# Changing an antibody against a gamma-glutamylcyclotransferase family protein

The target is a gamma-glutamylcyclotransferase family protein from *Aestuariivivens sediminis*. The binder is an antibody Fv, a heavy-chain and a light-chain variable domain. Every structure here is modelled, and every verdict on binding comes from a computed interface score, not from an experiment.

Target sequence: MHSTNYLFVYGTLLSDVNNAMSKFLETHSEYVGKGYFPGKLYMVDWYPGAIAIKQGKNKVFGRIYRMSNAQKVLEVLDGYEGIDEGLYKRHIMEVFLESKTVYNCWVYLYNQPITDLEQIQSGDFLNP

Starting design: VH: QVQLVQSGAEVKKPGSSVKVSCKASGYTSRRDIIHWVRQAPGQGLEWMGVIFTHGGIADYNQRFKGRVTITADESTSTAYMELSSLRSEDTAVYYCARGNRRTRRNDYWGQGTLVTVSS VL: DIVMTQTPLSLSVTPGQPASISCRSSRSFNSLIMIRGLHWYLQKPGQSPQLLIYKASKRLIGVPDRFSGSGSGTDFTLKISRVEAEDVGVYYCSQMLPDPATFGQGTKLEIK

The predicted pose of the binder on its target:
Amino acid sequence: MHSTNYLFVYGTLLSDVNNAMSKFLETHSEYVGKGYFPGKLYMVDWYPGAIAIKQGKNKVFGRIYRMSNAQKVLEVLDGYEGIDEGLYKRHIMEVFLESKTVYNCWVYLYNQPITDLEQIQSGDFLNP
Amino acid sequence: QVQLVQSGAEVKKPGSSVKVSCKASGYTSRRDIIHWVRQAPGQGLEWMGVIFTHGGIADYNQRFKGRVTITADESTSTAYMELSSLRSEDTAVYYCARGNRRTRRNDYWGQGTLVTVSS
Amino acid sequence: DIVMTQTPLSLSVTPGQPASISCRSSRSFNSLIMIRGLHWYLQKPGQSPQLLIYKASKRLIGVPDRFSGSGSGTDFTLKISRVEAEDVGVYYCSQMLPDPATFGQGTKLEIK
């Protein structure tokens, strides 16, 4: 899979955070629903970072948005997420709704060492 | 070493507009965040808004009700704050301050720009 | 909007004596996030504000160890163990997470 119009966010891009970038995403996309993927969530600084896992019960919870112009939105968000410095990397992942519906979504995965980071056990940034 | 240099002091009449510039020298980044904060004489600090310079994404303090426009020119490393419909209570020193996504704090401050609004 | 309330608004301190400044937020957005966005600034006379303490308790490089920050939830404190003449100015706490960012009213520190 090379592209999708869906984006899954689990951190500071969540609309509940109510900052400039979360508002940007909100105005350039349509909310689809709450979802999760198998992963672990860590507290990096004021912002979280997630890694994907193949095994285990940990989930990363967040929200799915359908971007109106994925190329333009991702160009902005890649700068915000520090892709060029390797802070995060962007992957297409299967994201699951409670209904069991699956969306293929872009996800920003944390791309630095996690050894000294505190895990957010709930996997939910807004309800740690 | 990062420095933020602001445009010079201005004297304005009520009802006019002012546009203050803030030029960053030294390292710049797609994660640069520029905040605008003002301080009326003898008063505290008031946050006006912020811009993510890459992409030009801004957010504002609603207390200014659309009178503030914050923009950036990434090619010149310069941010701008324009305040319209000036009132006497807008007399203040206007600061720009720089942070980034990783820190979300104001590590570097400009020298301030005095804007005096008088009739 | 989160209101940041500082007390006292003014301090007059004999050199060498301690000082303590309180900062309270009207609410906590998220306990993990609030501490990380709670910062203290010092504005010395005639100068721009400068960052002093970040993430409630971490001193910026170059800040003397007589400055300390602490707190959690909605209550935060800046302490100066022994005030010196160079500490004169106005101290501001801030929260920098949900927009709009907000500052306390400021605490003016003077030397007796």

Residues are numbered sequentially along each chain. In the starting model, heavy-chain F52 and I57 sit on a greasy patch of the target around A20 and M21. Heavy-chain R31 and R102 pair with the target's acidic E85, while D59 pairs with its K23. Heavy-chain R101 reaches W46, Y80 and E81. On the light-chain side, F29, L32 and I33 add nonpolar contact, R36 and K55 meet D45, and D99 hydrogen-bonds around N18 and A20.

This design is the first template. Each candidate changes the current template, and replaces it only if it is predicted to be better.

## 1. Heavy-chain I57Q and T103I, light-chain F29N

Would I57Q, T103I and F29N together make the binder better? Probably not; the candidate is predicted to be much worse, and the template stays. In the template, heavy-chain I57 packs on target A20, M21 and F24, and light-chain F29 on D16 and V17, while heavy-chain T103 has no steady contact. The new model is too uncertain to read contacts from. Putting polar side chains at two nonpolar contact points may be costly, but this candidate cannot separate the changes.

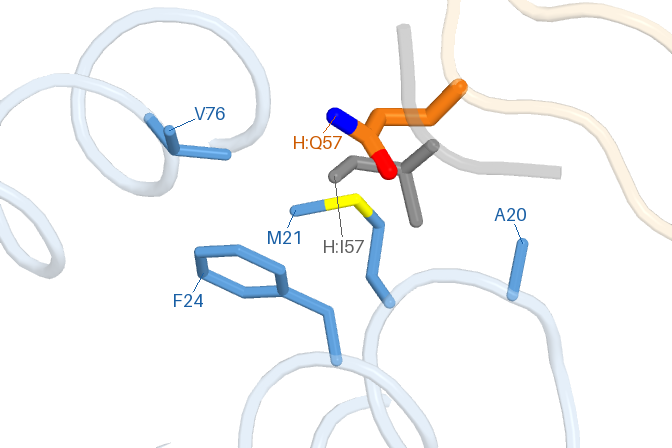
Close-up of heavy-chain I57Q, with the old side chain in gray, the new one in orange and target residues A20, M21, F24 and V76 in blue. The close-ups each come from a single predicted structure, whose polar contacts are dashed; only those that persist from model to model count as bonds in the text.

## 2. Heavy-chain R101H

Rate R101H as a modification to the binder's binding. Neutral, most likely: the prediction hardly moves, and the template stays. R101 packs on target W46, Y47 and Y80, hydrogen-bonds with the backbone of Y80 and forms a salt bridge with E81. H101 keeps only the packing on Y80. Why so much lost contact costs so little is not clear from the model; perhaps the aromatic ring suits Y80 well enough to compensate.

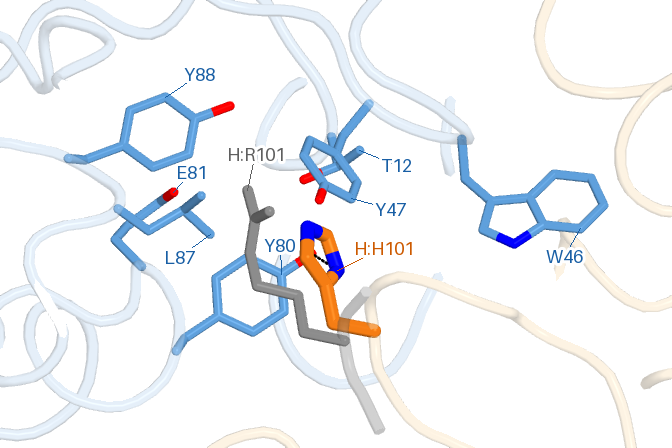
Close-up of heavy-chain R101H beside target W46, Y47, Y80 and E81.

## 3. Heavy-chain I57S

What is the expected affinity change for the I57S variant? A decrease, and a large one, so the template is kept. I57 packs on target A20, M21 and F24. S57 makes only faint contact with A20 and M21, and none with F24. This change stands alone, so the predicted loss belongs to it. Serine is smaller and more polar than isoleucine, which probably leaves this nonpolar patch poorly covered.

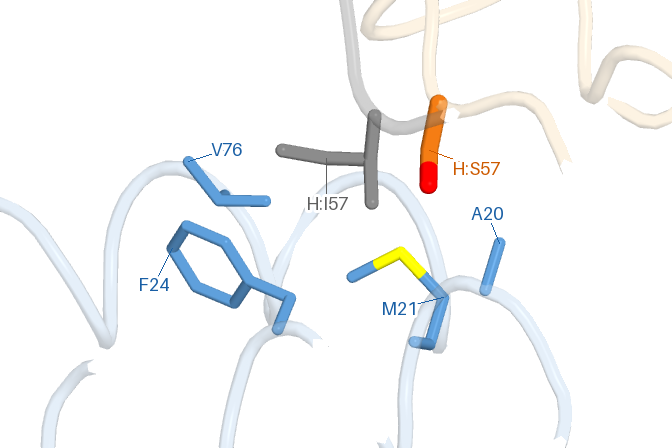
Close-up of heavy-chain I57S beside target A20, M21, F24 and V76.

## 4. Heavy-chain F52S, D59G and R101K

Does the combination of F52S, D59G and R101K reduce the binder's affinity for the target? Yes, affinity is predicted to fall sharply, and the template remains. Before the changes, F52 packs on target A20, M21 and Y80, D59 forms a salt bridge with K23, and R101 spans W46 to E81. The new contacts cannot be modelled with confidence. Losing an aromatic ring and a negative charge together is a plausible cause, though no single change can be blamed.

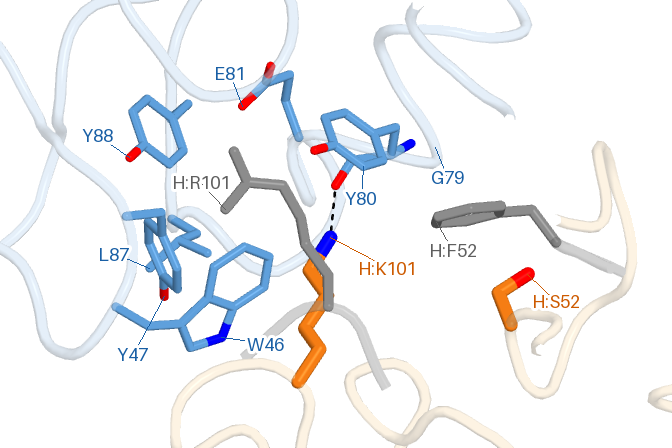
Close-up of heavy-chain R101K and F52S beside target W46, Y47, Y80 and E81.

## 5. Heavy-chain R31Y and D59S, light-chain R36P

Would R31Y, D59S and R36P make the binder better? Probably not; the candidate is predicted to be worse, and the template holds. Heavy-chain Y31 still packs on target G79, G82 and E85, but the salt bridge of R31 with E85 is gone. S59 keeps a hydrogen bond to K23 in place of D59's salt bridge. Light-chain P36 touches W46 but no longer M43 or D45. The likeliest common thread is lost charge pairing, with the share of each change unknown.

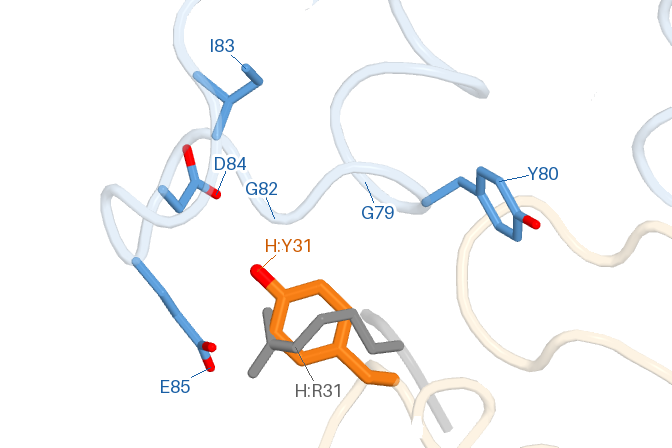
Close-up of heavy-chain R31Y beside target G79, G82, D84 and E85.

## 6. Light-chain R36A

Rate R36A as a modification to the binder's binding. Neutral, most likely, by the prediction; the template is unchanged. R36 packs on target M43, D45 and W46 and its side chain hydrogen-bonds to the backbone of D45. A36 keeps only W46, while neighboring light-chain L32 picks up contact with I120. The arginine's reach appears to be worth little here, perhaps because light-chain K55 already supplies a positive charge to D45.

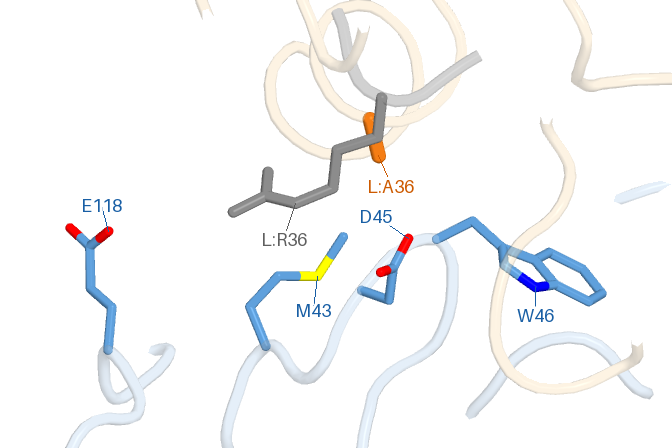
Close-up of light-chain R36A beside target M43, D45, W46 and E118.

## 7. Light-chain P98D

What is the expected affinity change for the P98D variant? A decrease, so the template stays. P98 only brushes target V17 and N18. D98 packs on N18 and hydrogen-bonds to its backbone, yet light-chain F29 loses its contact with D16 and heavy-chain R101 its salt bridge with E81. The added bond does not rescue the prediction. One possible reason is that a charged side chain fits poorly beside nonpolar V17.

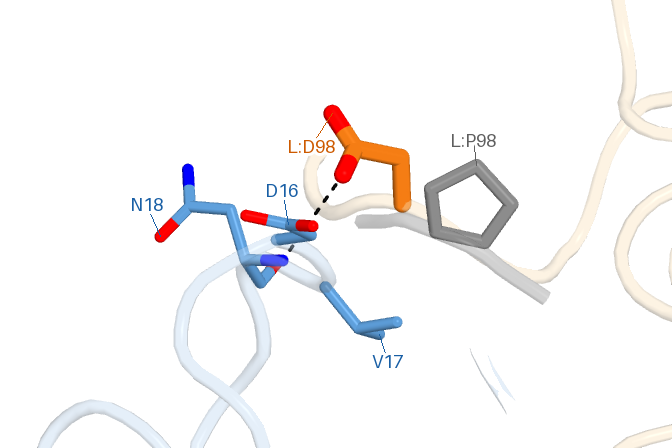
Close-up of light-chain P98D beside target D16, V17 and N18.

## 8. Heavy-chain G55F, A58T and T103K

Does the combination of G55F, A58T and T103K reduce the binder's affinity for the target? No, affinity is predicted to increase, and this candidate becomes the new template. G55 barely meets target V76, whereas F55 packs on V76 and G79. T58 touches A20 as lightly as A58 did, and K103 now grazes D45 and W46. The clearest gain in contact is the large nonpolar ring at 55, but the changes are not tested separately.

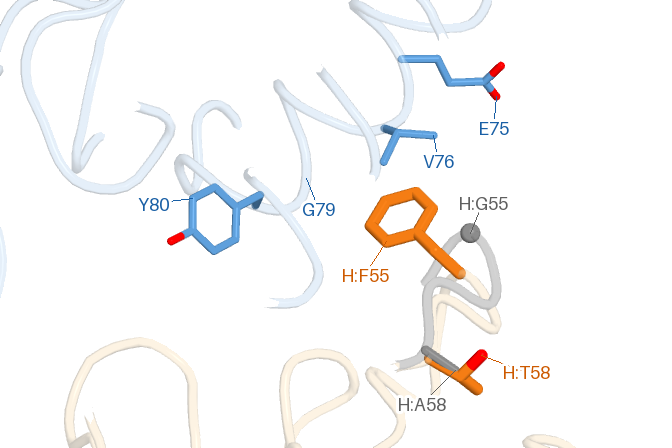
Close-up of heavy-chain G55F and A58T beside target E75, V76, G79 and Y80.

## 9. Light-chain R36K

Would R36K make the binder better? Probably not; the prediction looks unchanged, and the template from section 8 stays. K36 packs on target M43, D45 and W46 just as R36 does, but without the hydrogen bond to the backbone of D45. Lysine keeps the positive charge and much of the length, so a small effect is reasonable. It also agrees with R36A, which shows little dependence on this side chain.

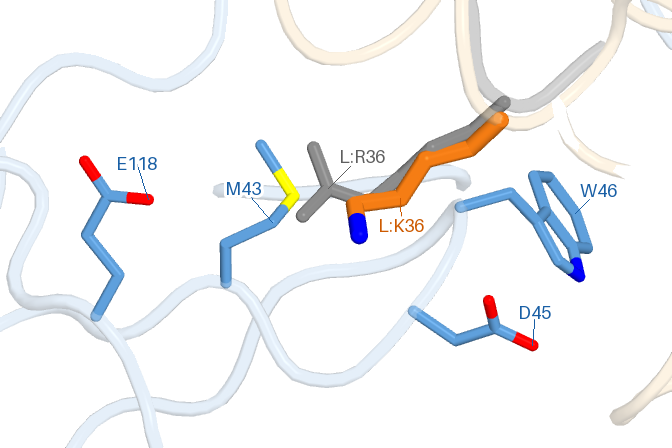
Close-up of light-chain R36K beside target M43, D45, W46 and E118.

## 10. Light-chain N30H, L97E and P98H

Rate N30H, L97E and P98H together as a modification to the binder's binding. Harmful, most likely, and by a wide predicted margin; the template is kept. N30 hydrogen-bonds to the backbone of target F125 and packs on P128, L97 packs on W46, and P98 brushes V17 and N18. No trustworthy contacts can be read for the replacements. Placing glutamate's charge where leucine meets W46 could well hurt, but the three changes remain entangled.

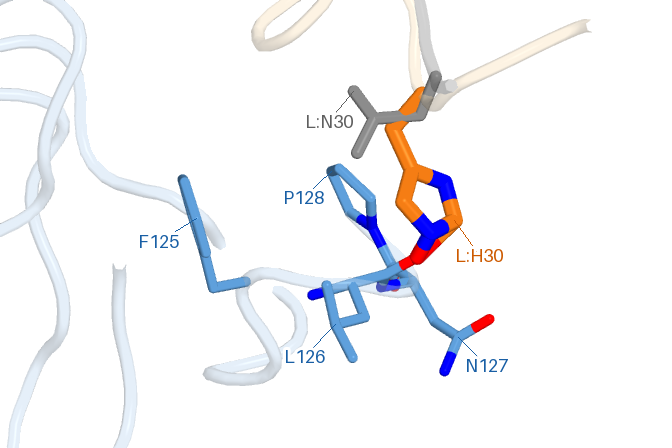
Close-up of light-chain N30H beside target F125, L126, N127 and P128.

## 11. Heavy-chain R31D and F52Y, light-chain D99E

What is the expected affinity change for the variant with R31D, F52Y and D99E? A decrease, so the template stays. Heavy-chain R31 forms salt bridges with target D84 and E85; D31 instead brings a negative charge close to E85. Y52 keeps A20 but loses M21 and Y80. Light-chain E99 retains most of D99's hydrogen bonding with N18 and A20. Repulsion between like charges at 31 is a likely contributor, though not an isolated one.

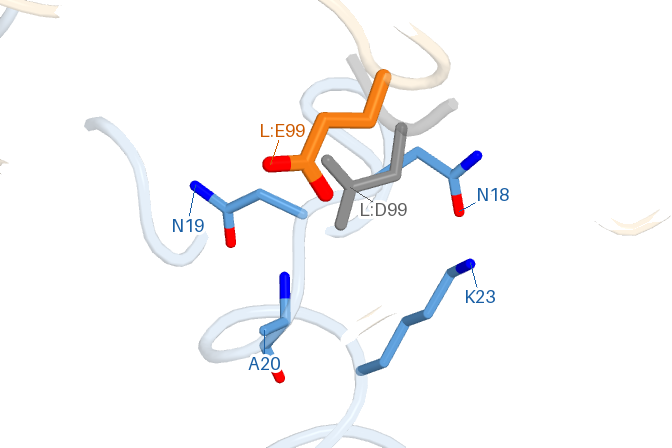
Close-up of light-chain D99E beside target N18, N19, A20 and K23.

## 12. Light-chain D99Q

Does D99Q reduce the binder's affinity for the target? Yes, affinity is predicted to decrease, and the template remains. Q99 still packs on target N19 and hydrogen-bonds to the backbone of A20, and one of the backbone hydrogen bonds with N18 survives while another is lost. That is a small difference in contact for a plain predicted loss. Here the change is alone, and the missing negative charge may be part of the reason.

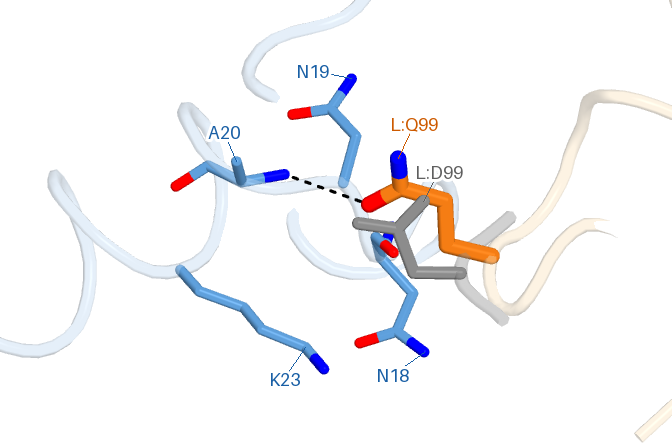
Close-up of light-chain D99Q beside target N18, N19, A20 and K23.

## 13. Heavy-chain F52Y, light-chain F29M

Would F52Y and F29M make the binder better? Probably not; the prediction looks unchanged, and the template stays. Heavy-chain Y52 packs on the same target residues as F52: A20, M21 and Y80. Light-chain M29 still packs on V17. Heavy-chain R31 loses its salt bridge with D84, at no visible cost. Both replacements keep a large side chain able to make nonpolar contact, which probably explains the even result.

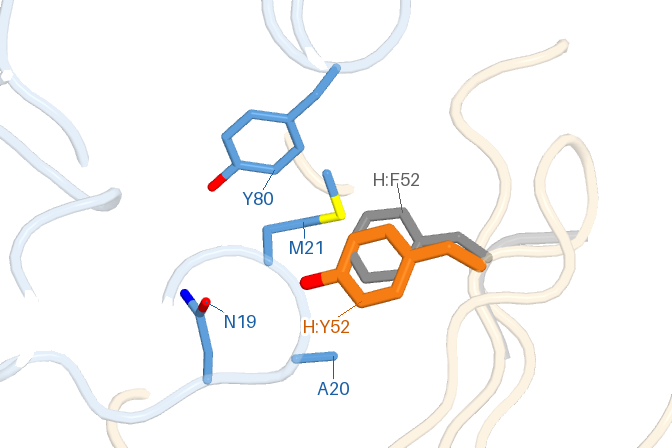
Close-up of heavy-chain F52Y beside target N19, A20, M21 and Y80.

## 14. Heavy-chain R101L, light-chain P98F and D99L

Rate R101L, P98F and D99L together as a modification to the binder's binding. Harmful, most likely, according to the prediction, so the template is kept. Heavy-chain L101 still packs on target Y80 but loses the salt bridge with E81. Light-chain F98 gains packing on V17, while L99 gives up its side-chain hydrogen bond to the backbone of A20. Leucine cannot replace aspartate's polar contact, a probable weakness, but the changes are not separated.

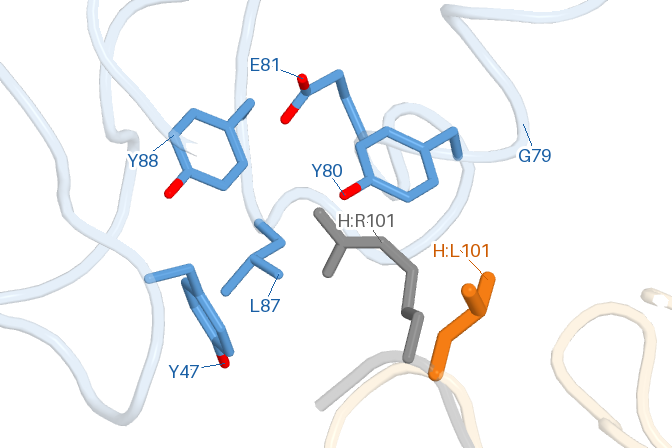
Close-up of heavy-chain R101L beside target Y47, G79, Y80 and E81.

## 15. Heavy-chain R101H

What is the expected affinity change for the R101H variant in the current template? An increase, and the candidate becomes the new template. H101 loses R101's salt bridge with target E81 but keeps its packing on Y80, its side-chain hydrogen bond to the backbone of Y80 and its own backbone hydrogen bond to W46. In section 2, the same change kept only the packing. Better-preserved contacts may explain the different verdict, though not why histidine surpasses arginine.

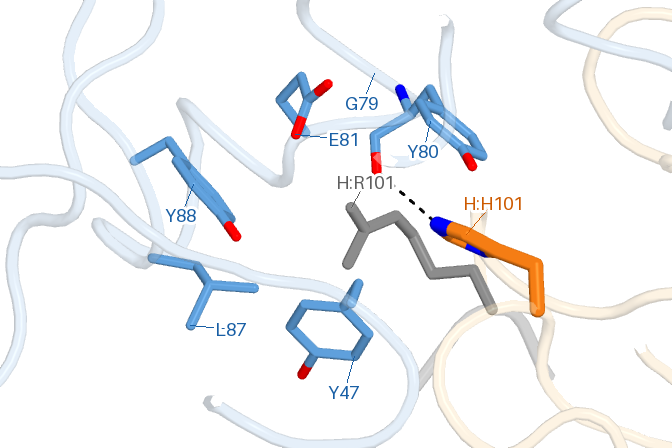
Close-up of heavy-chain R101H beside target Y47, G79, Y80 and E81.

## 16. Light-chain G37V and D99E

Does the combination of G37V and D99E reduce the binder's affinity for the target? No, affinity is predicted to increase, and this candidate becomes the template. G37 has no steady contact, whereas V37 packs on target W46. E99 keeps the negative charge, the packing on N19 and the hydrogen bond to the backbone of A20. Light-chain L97 also gains V17 and N19. Extra nonpolar contact is the likely benefit, shared between changes that are not tested apart.

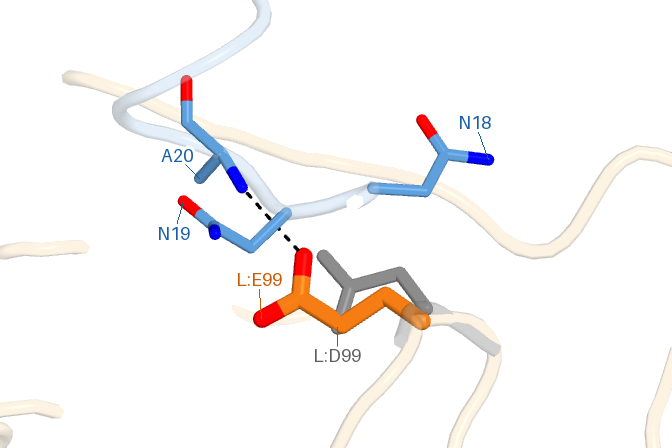
Close-up of light-chain D99E beside target N18, N19 and A20.

## 17. Heavy-chain H54R, light-chain L32H and R36L

Would H54R, L32H and R36L make the binder better? Probably not; the candidate is predicted to be worse, and the template stays. Heavy-chain R54 only grazes target G79 and D84. Light-chain H32 keeps P128 but loses M43 and I120, and L36 loses M43 and the hydrogen bond to the backbone of D45. Since position 36 tolerates other changes, the more polar side chain at 32 is a reasonable suspect, but not a proven one.

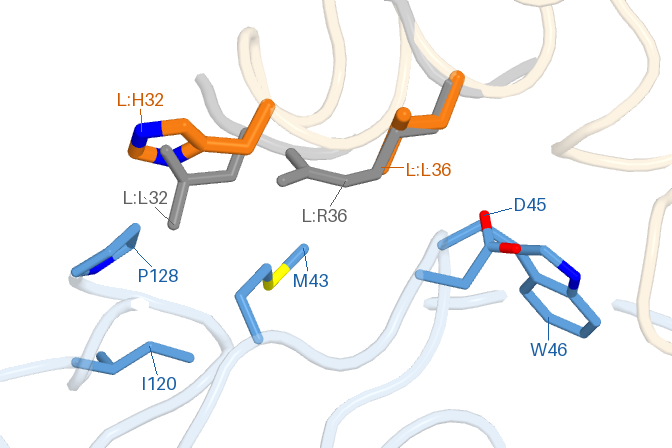
Close-up of light-chain R36L and L32H beside target M43, D45, W46, I120 and P128.

## The final design and its lessons

The best design is the candidate from section 16, predicted to be far better than the start. It carries heavy-chain G55F, A58T, R101H and T103K, and light-chain G37V and D99E.

Final design: VH: QVQLVQSGAEVKKPGSSVKVSCKASGYTSRRDIIHWVRQAPGQGLEWMGVIFTHFGITDYNQRFKGRVTITADESTSTAYMELSSLRSEDTAVYYCARGNHRKRRNDYWGQGTLVTVSS VL: DIVMTQTPLSLSVTPGQPASISCRSSRSFNSLIMIRVLHWYLQKPGQSPQLLIYKASKRLIGVPDRFSGSGSGTDFTLKISRVEAEDVGVYYCSQMLPEPATFGQGTKLEIK

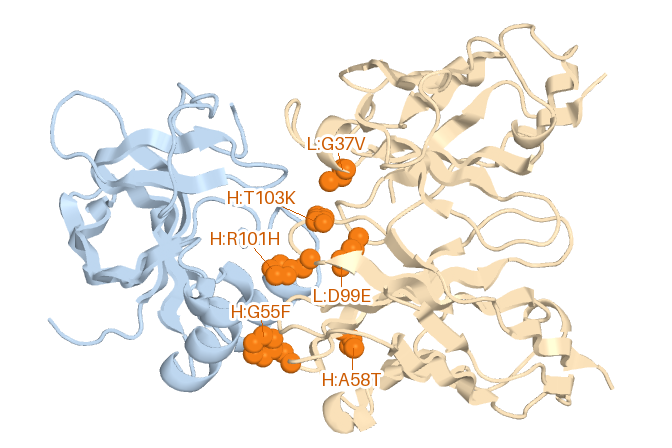
The whole final complex, with the target in pale blue, the binder in pale orange and the side chains that differ from the start as orange spheres.

The predictions favor a binder that covers the target's A20, M21 and F24 with nonpolar bulk. Heavy-chain 57 is the clearest case: keep isoleucine and avoid small or polar replacements. Heavy-chain 52 seems to want an aromatic ring, and phenylalanine at 55 probably helps by V76 and G79.

Charge should complement the target. A positive residue at heavy-chain 31 suits D84 and E85, and an acid at 59 suits K23, although both positions were changed only in combinations. At heavy-chain 101, histidine is favored in the later template but made no difference in the first, so its value depends on its surroundings.

On the light chain, keep an acid at 99: glutamine alone is predicted to hurt, while glutamate appears in the best design. Valine at 37 may help against W46, and nonpolar residues look sensible at 32 and 97. Avoid aspartate at 98. Position 36 is forgiving, with alanine and lysine both predicted to be neutral, so it is a better place for experiments than heavy-chain 57.